Our target is a peptidylprolyl isomerase from the Microgenomates group: MAKKNEEVIELWVTWQKVAAVALLLGLFWYRTNSWPVVAVVNGVPVTRFELNQLMYEKVGQDAIEDLLTDKIINQEIISRRIKVTDGEVADKLKNLKQQIGSEEGYQQALAIQGMTEAQLLGRIKLQLALEKMVDPSTDSAKLQQAVGDLVQSWREKAIVWRVTSGQK

We start from this 82-residue minibinder: KERRRRRRRRKIRRRLRRMIRRIKRVAETRSLNREQAAAVERAIEALKRFLREIERDGKGDEELEQEVEALAGAAIFVLIVL

Co-folded model of the target and the binder:
């Protein structure tokens, strides 16, 4: 009698634990949209791990380089106390729209880039900040090249330590 | 009528190819970061896609001219914003 009751209680508690773990796993995958299987080909699963590993191999290094560059640029903006006003950004946007000459062309340009106007304003602000760090005598036709050269010089001087799995 | 349509389409194709060449020259002569290079590729692909649509003869003349002007704006956007 007592042993039978213990077995029933253990089965019930075990079932509750199994149900709780299953619920947590389901909520985790539902919440994160991180299902471990992303596709099946002729009965063979393609796992999220395989997908992430392939994505890192194809673009991971380039993404890291972009992030490093962004951090370096922000460090320089802060250290030099560069300020860009909303008026400066609005003037640059107005000039861009005038050069394009049509609202249809401007909207198409945003659509091609997958970009909102708010995102464009952010990029304009960054570009203006970078231009303020270039020699004021720089020819306007060479300004973008000078910005690129400046960023490259910062990149070459930056102290970078990389945490990788031994890949060179 | 048909000869006039063909002449107009040739002019549009030449204009698109010139836009593509200009964007490529700018990309080759500047130090572009990854994001800038991706923006250039998106603009070039949009222009190439439209060039293919003209070759399939899938659009009317008024639609073509309107779309060419919009794509010209996209090309200008890349040349200025980059």
């Amino acid at each position: 009698m007592a042993k039978k009751n213990e077995e029933v209680i253990e089965l019930w508690v075990t079932w509750q634990k199994v149900a709780a773990v299953a619920l947590l796993l389901g909520l985790f995958w539902y919440r994160t949209n991180s299902w471990p299987v992303v596709a099946v080909v002729n009965g063979v699963p393609v796992t999220r791990f395989e997908l992430n590993q392939l994505m890192y191999e194809k673009v991971g290094q380039d993404a890291i380089e972009d992030l490093l560059t962004d951090k370096i640029i922000n460090q320089e903006i802060i250290s030099r106390r560069i300020k860009v006003t909303d008026g400066e950004v609005a003037d640059k946007l107005k000039n861009l729209k005038q050069q394009i000459g049509s609202e249809e062309g401007y909207q198409q340009a945003l659509a091609i880039q997958g970009m909102t106007e708010a995102q464009l304003l952010g990029r304009i602000k960054l570009q203006l900040a970078l231009e303020k760090m270039v020699d004021p005598s720089t020819d306007s036709a060479k300004l973008q090249q000078a910005v690129g050269d400046l960023v490259q010089s910062w990149r070459e001087k930056a102290i970078v330590w990389r945490v990788t799995s031994g890949q060179k | 009528k048909e000869r006039r349509r063909r002449r107009r389409r040739r002019k549009i194709r030449r204009r698109l190819r010139r836009m593509i060449r200009r964007i490529k020259r700018v990309a080759e002569t500047r130090s572009l970061n990854r994001e800038q290079a991706a923006a250039v590729e998106r603009a070039i692909e949009a222009l190439k896609r439209f060039l293919r649509e003209i070759e399939r003869d899938g659009k009317g003349d008024e639609e073509l001219e309107q779309e060419v002007e919009a794509l010209a704006g996209a090309a200008i956007f890349v040349l200025i914003v980059l």

The site is mostly helical. The target offers a hydrophobic patch of Leu96, Ile100, Ala109, Leu110, Ile112 and Leu120, along with several glutamines and the charged Asp62, Asp66 and Arg123. The binder meets it mainly with its second and third helices. Every structure and binding outcome here is computed, not measured. We compare each mutant with the parent, meaning the best design so far.

## Mutant 1: A43T, E69Q

Predicted binding after A43T and E69Q is essentially unchanged. In the binder's second helix, Ala43 only grazes the target's Ile112 and Gln113, while threonine brings a hydroxyl and hydrogen-bonds to Gln113. In the third helix, Glu69 has no steady partner, and glutamine just brushes the target's Gly105. A new hydrogen bond need not pay, perhaps because it replaces bonds to water. We keep the parent.

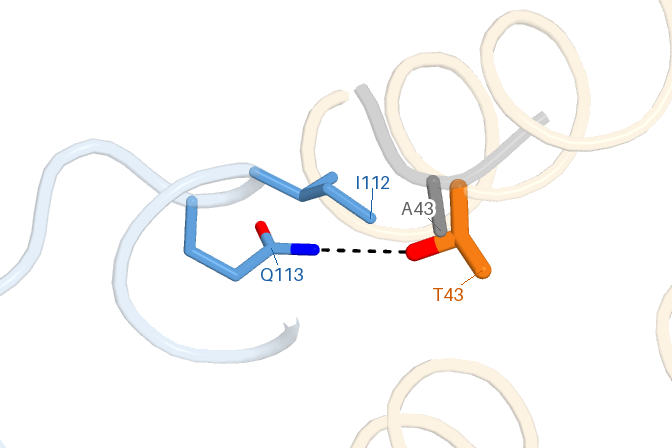
A43T beside the target's Ile112 and Gln113, with the old side chain gray, the new one orange and target residues blue. Dashes in these pictures mark polar contacts in a single prediction; the text counts only contacts that most of the models share.

## Mutant 2: N33T, F77I, I80A

The N33T, F77I, I80A mutant is predicted to engage the target more strongly than the parent. Thr33, in a binder loop, packs against the target's Asp66, where asparagine had no steady contact. On the third helix, Ile77 keeps phenylalanine's contacts with the target's Ile100, Ala109, Leu110 and Leu120, trading Leu96 and Gln113 for Met115. Ala80 still touches the target's Leu96 but gives up Gln99.

Elsewhere, the binder's Arg34 gains contacts with the target's Val59 and Asp66, and its Glu69 reaches Ile100, while a few other contacts lapse. Smaller side chains may let the helix settle differently, though we cannot credit any single mutation. This becomes the parent.

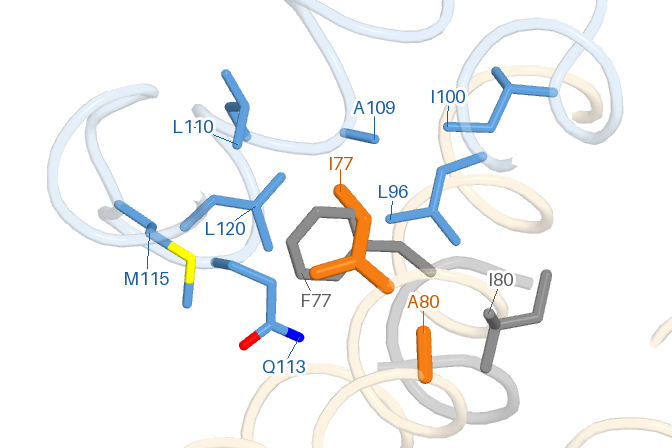
F77I and I80A among the target's Leu96, Ile100, Ala109, Leu110, Gln113, Met115 and Leu120.

## Mutant 3: A70D, I76L

Modeling suggests that with A70D and I76L the binder loses much of its affinity. In the parent's third helix, Ala70 rests on the target's Gln108, and Ile76 on Leu96, Gln99 and Ile100. Aspartate brings charge to a close contact, and leucine branches differently from isoleucine. Either might spoil the fit, but the mutant has no reliable placement to inspect. The parent stays.

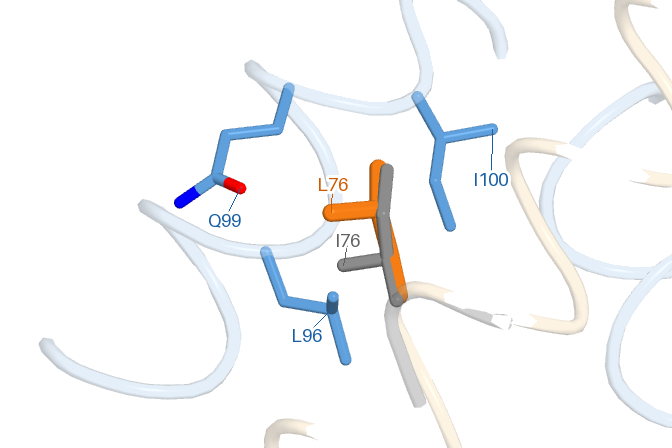
I76L near the target's Leu96, Gln99 and Ile100.

## Mutant 4: E35G, R42H, E69K

We class E35G, R42H and E69K together as strongly affinity-reducing in the prediction. The parent's Glu35 forms a salt bridge with the target's Arg123, and its Arg42 hydrogen-bonds to the backbone of Gln113. Its Glu69 now lies against the target's Ile100 and Gly105 and hydrogen-bonds to Ser102. Glycine removes an acid, histidine shortens the reach, and lysine reverses a charge. The model finds no convincing complex, so we cannot apportion the loss.

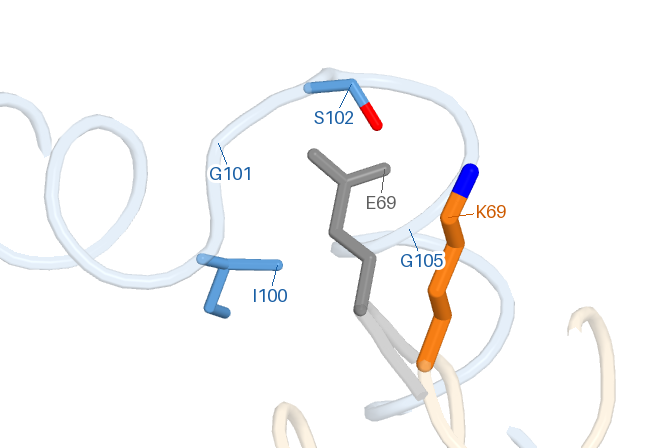
E69K beside the target's Ile100, Gly101, Ser102 and Gly105.

## Mutant 5: R15K, A46L, Q66E

By the model's reckoning, the R15K, A46L, Q66E mutant is a far weaker binder than the parent. The binder's Arg15, in the first helix, has no steady target contact, while its Ala46 and Gln66 merely skim the target's Ile112 and Gln108, respectively. Yet the mutant cannot be placed with confidence. Leucine's bulk or the added charge might matter, but such faint contacts do not explain the result.

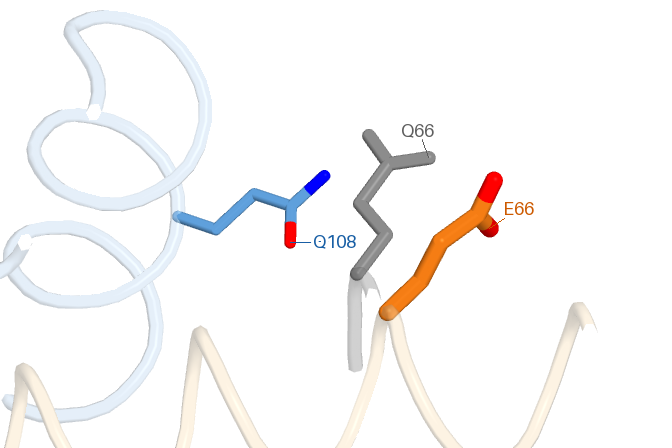
Q66E next to the target's Gln108.

## Mutant 6: A70V, L82Q

The A70V, L82Q mutant should bind much less avidly than the parent, according to the prediction. The binder's terminal Leu82 hydrogen-bonds to the target's Gln127 through its backbone, which glutamine could in principle also do. Valine at binder position 70 adds bulk against the target's Gln108 and suits a helix less well than alanine. That makes it a plausible suspect, though no dependable structure emerges to check.

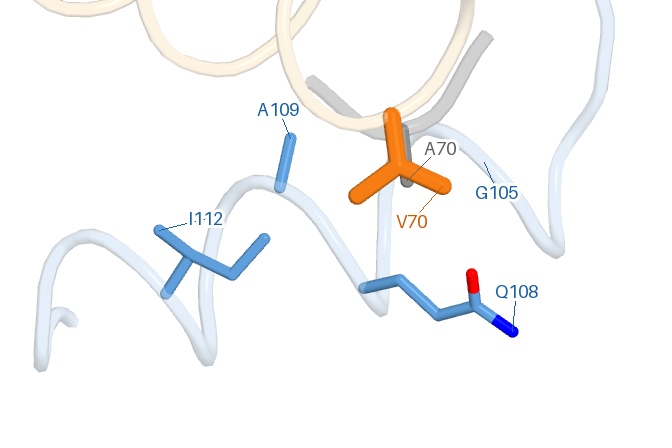
A70V with the target's Gly105, Gln108, Ala109 and Ile112.

## Mutant 7: R42S, A74L

Predicted binding after R42S and A74L is sharply reduced. The parent's Ala74 sits on the third helix against the target's Ala109 and Ile112, where leucine may find too little room. Serine at binder position 42 is probably too short to reproduce arginine's bond to the target's Gln113 backbone. The mutant's position is uncertain, so both ideas remain inferences.

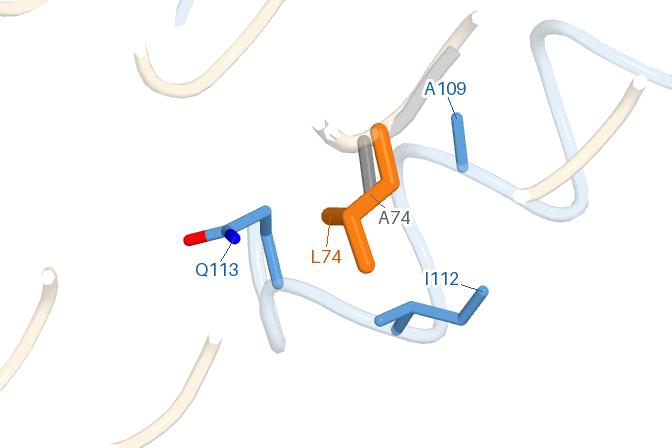
A74L, with the mutant laid onto the parent's pose, near the target's Ala109, Ile112 and Gln113.

## Mutant 8: A70L, A74S

The A70L, A74S mutant is expected to engage the target far more weakly than the parent. These binder alanines lie a helical turn apart, facing the target's Gln108, Ala109 and Ile112. Leucine enlarges one and serine makes the other polar, and no credible arrangement results. Charged and hydrophobic replacements for Ala70 have now fared alike, suggesting limited space, although each came with another mutation.

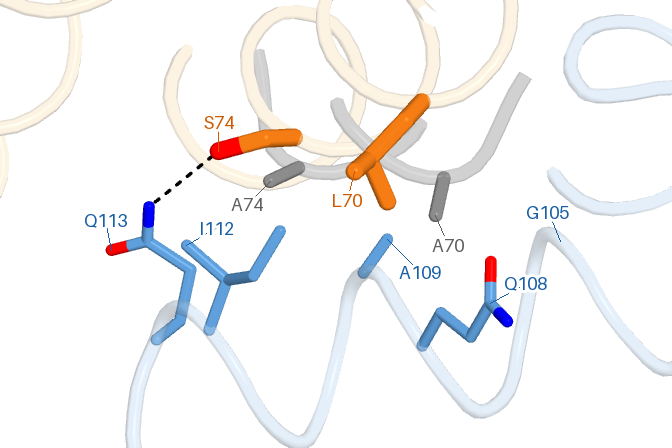
A70L and A74S facing the target's Gly105, Gln108, Ala109, Ile112 and Gln113.

## Mutant 9: A39G, I76E

Modeling suggests a large loss of affinity upon A39G and I76E. The parent's Ala39 bonds to the target's Gln113 through its backbone; glycine keeps those atoms but may loosen the second helix. Glutamate at binder position 76 puts a charge where isoleucine met the target's Leu96 and Ile100, which is probably costly. Again we have no trustworthy complex, and the parent stands.

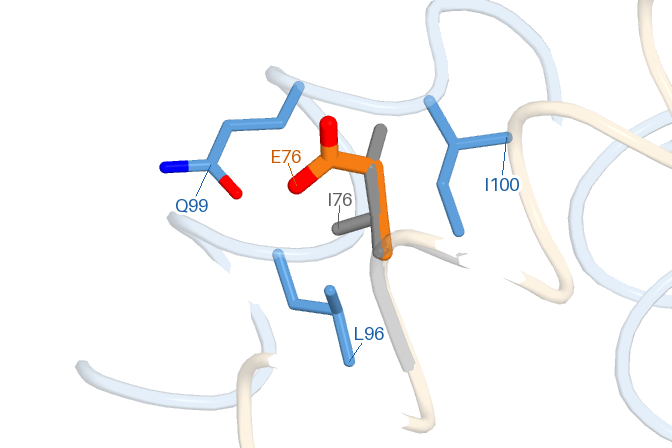
I76E by the target's Leu96, Gln99 and Ile100.

## Mutant 10: R30K, R34F

The prediction marks R30K with R34F as strongly affinity-enhancing. In the binder's loop, Arg30 only grazes the target's Gln144, whereas lysine packs against Gly148. On the second helix, Phe34 keeps arginine's contact with the target's Val59 and its backbone bond to Asp66, and adds packing on Asp62. The binder's Glu35 also gains a backbone bond to Asp66, despite bringing like charges close.

An aromatic ring may cover this surface better than a flexible, charged arginine, even with acids nearby, though the two mutations share the credit. This is our new parent.

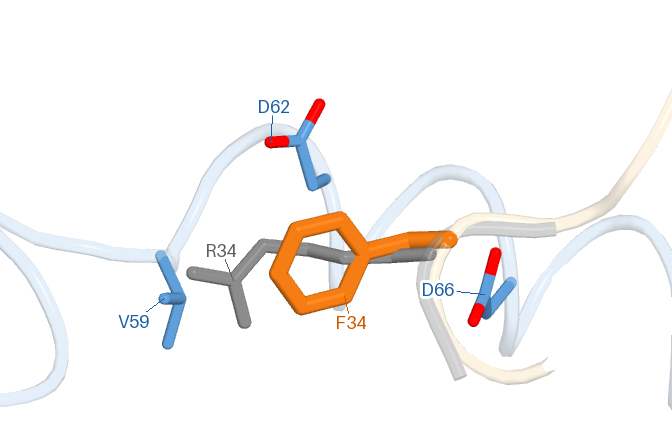
R34F with the target's Val59, Asp62 and Asp66.

## Mutant 11: L79I, A80V

By the model's reckoning, the L79I, A80V mutant is a weaker binder than the parent. Near the end of the binder's third helix, position 79 keeps its backbone bond to the target's Gln144, and position 80 stays on Leu96. The binder's Ile77 even gains contact with Leu96, so the contacts do not account for the drop. Adjacent beta-branched residues may be less comfortable in a helix.

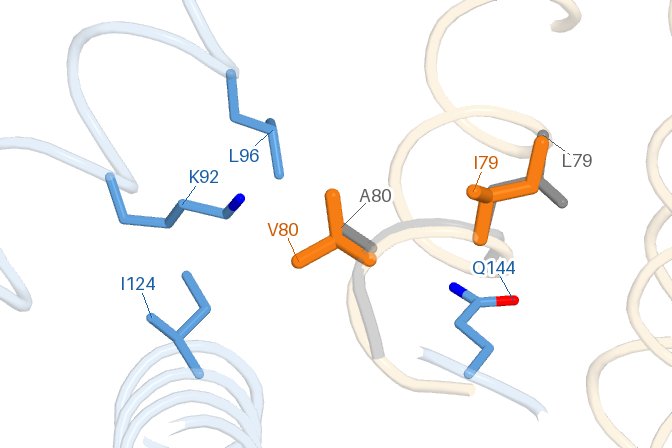
L79I and A80V near the target's Lys92, Leu96, Ile124 and Gln144.

## Mutant 12: A74Y, L79I, A80S

The A74Y, L79I, A80S mutant should, as modeled, bind less avidly than the parent. The binder's Tyr74 leaves the target's Ala109 and lies on Ile112 and Gln113. Its Ile79 now only brushes Gln144, and its Ser80 only skims Leu96 and Gln127. Despite new contacts with the target's Tyr106 and Gln144, the binder's Ala39 and Arg42 both lose Gln113. The large ring may be displacing them.

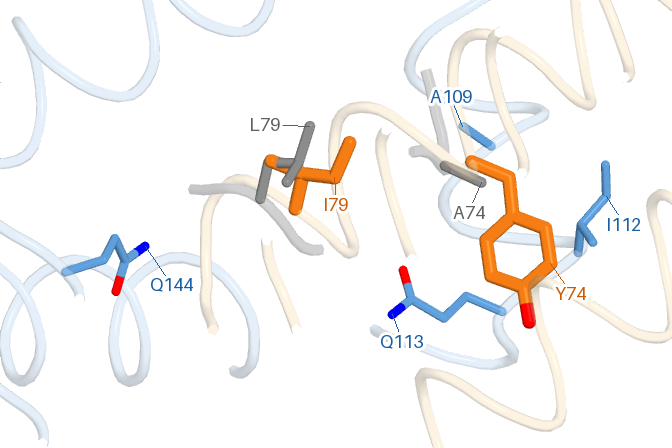
A74Y and L79I with the target's Ala109, Ile112, Gln113 and Gln144.

## Mutant 13: R42Y, A74R

Predicted binding after R42Y and A74R is reduced. The binder's Tyr42 holds none of arginine's contacts with the target's Gln113. Its Arg74 leaves Ala109 and hydrogen-bonds to Gln113, but its Ala39 loses that partner, and its Glu69 loses Ile100 and the Ser102 backbone. As with tyrosine, a large residue at position 74 seems to reach Gln113 at other contacts' expense.

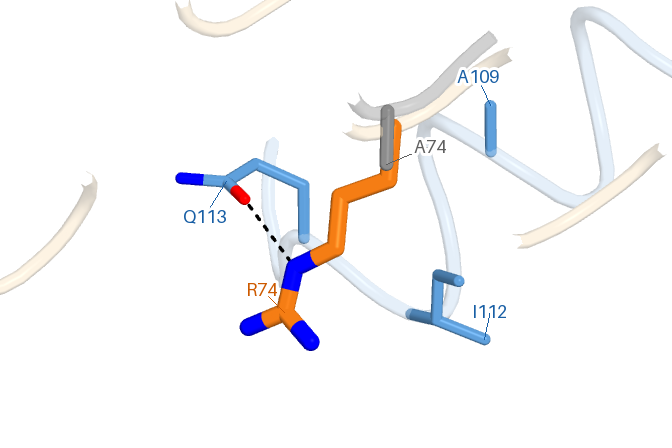
A74R beside the target's Ala109, Ile112 and Gln113.

## Mutant 14: A43M, V81R

The A43M, V81R mutant is predicted to engage the target much more weakly than the parent. The binder's Met43, like alanine, hardly reaches the target's Gln113. At the tip of the third helix, Val81 packs on the target's Arg123; arginine instead lies on Met115 and brings positive charge close to Arg123, suggesting repulsion. The binder's Lys30 gains Gln144, but its Ala39 and Arg42 again let go of Gln113.

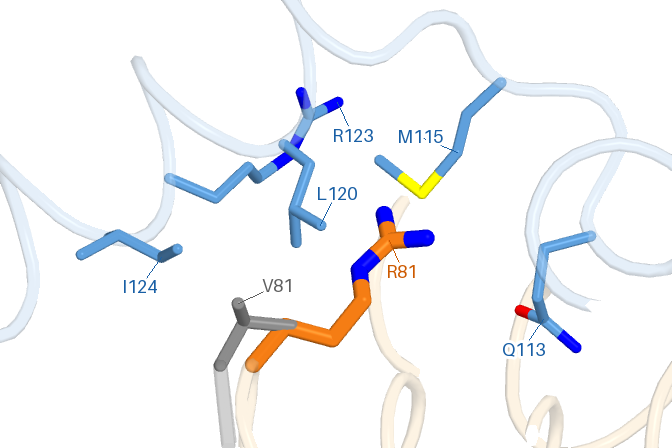
V81R among the target's Gln113, Met115, Leu120, Arg123 and Ile124.

## Mutant 15: R42Q, E69Y

Modeling suggests that R42Q with E69Y costs the binder a great deal of affinity. The binder's Gln42 still packs on the target's Gln113, with its hydrogen bond moved to the Ile112 backbone. Tyr69, however, keeps none of glutamate's contacts with the target's Ile100, Ser102 and Gly105, which looks like the greater loss. Glutamine was tolerated there in mutant 1, but that parent's Glu69 had no steady contacts to lose.

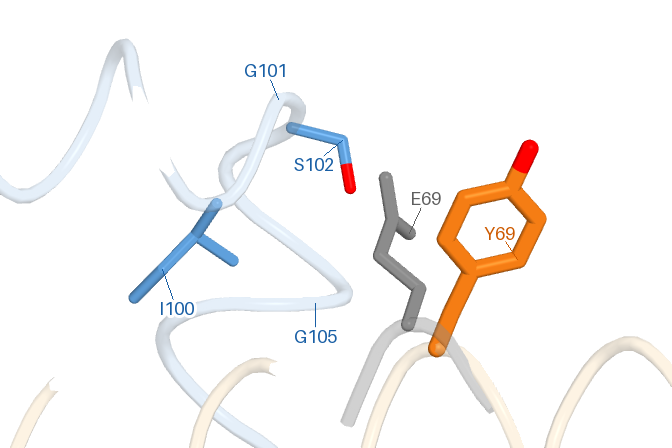
E69Y near the target's Ile100, Gly101, Ser102 and Gly105.

## What the target wants

The best design is mutant 10, carrying R30K, N33T, R34F, F77I and I80A, with a confidently modeled interface and far better predicted binding than the start: KERRRRRRRRKIRRRLRRMIRRIKRVAETKSLTFEQAAAVERAIEALKRFLREIERDGKGDEELEQEVEALAGAAIIVLAVL

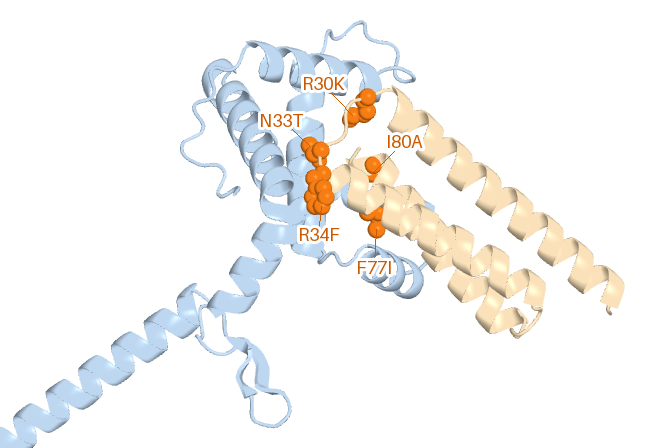
The whole final complex, with the target pale blue, the binder pale orange and side chains that differ from the start as orange spheres.

The predictions favor a compact, hydrophobic face on the binder's third helix: isoleucines at 76 and 77 over the target's Ile100 and its neighbors, alanine at 80 against Leu96, and alanines at 70 and 74 against Gln108, Ala109 and Ile112. They also favor Phe34 on the target's Val59 and Asp62, paired with Lys30 on Gly148.

Around that face, they favor keeping the binder's polar contacts: Glu35 with the target's Arg123, Glu69 with Ser102, and Arg42 and the Ala39 backbone with Gln113. Because mutations always came in groups, these preferences are inferred. Within that limit, the predictions argue against bulk at binder positions 70 and 74, charge at 76, a positive residue at 81, and new contacts that displace the existing hold on the target's Gln113.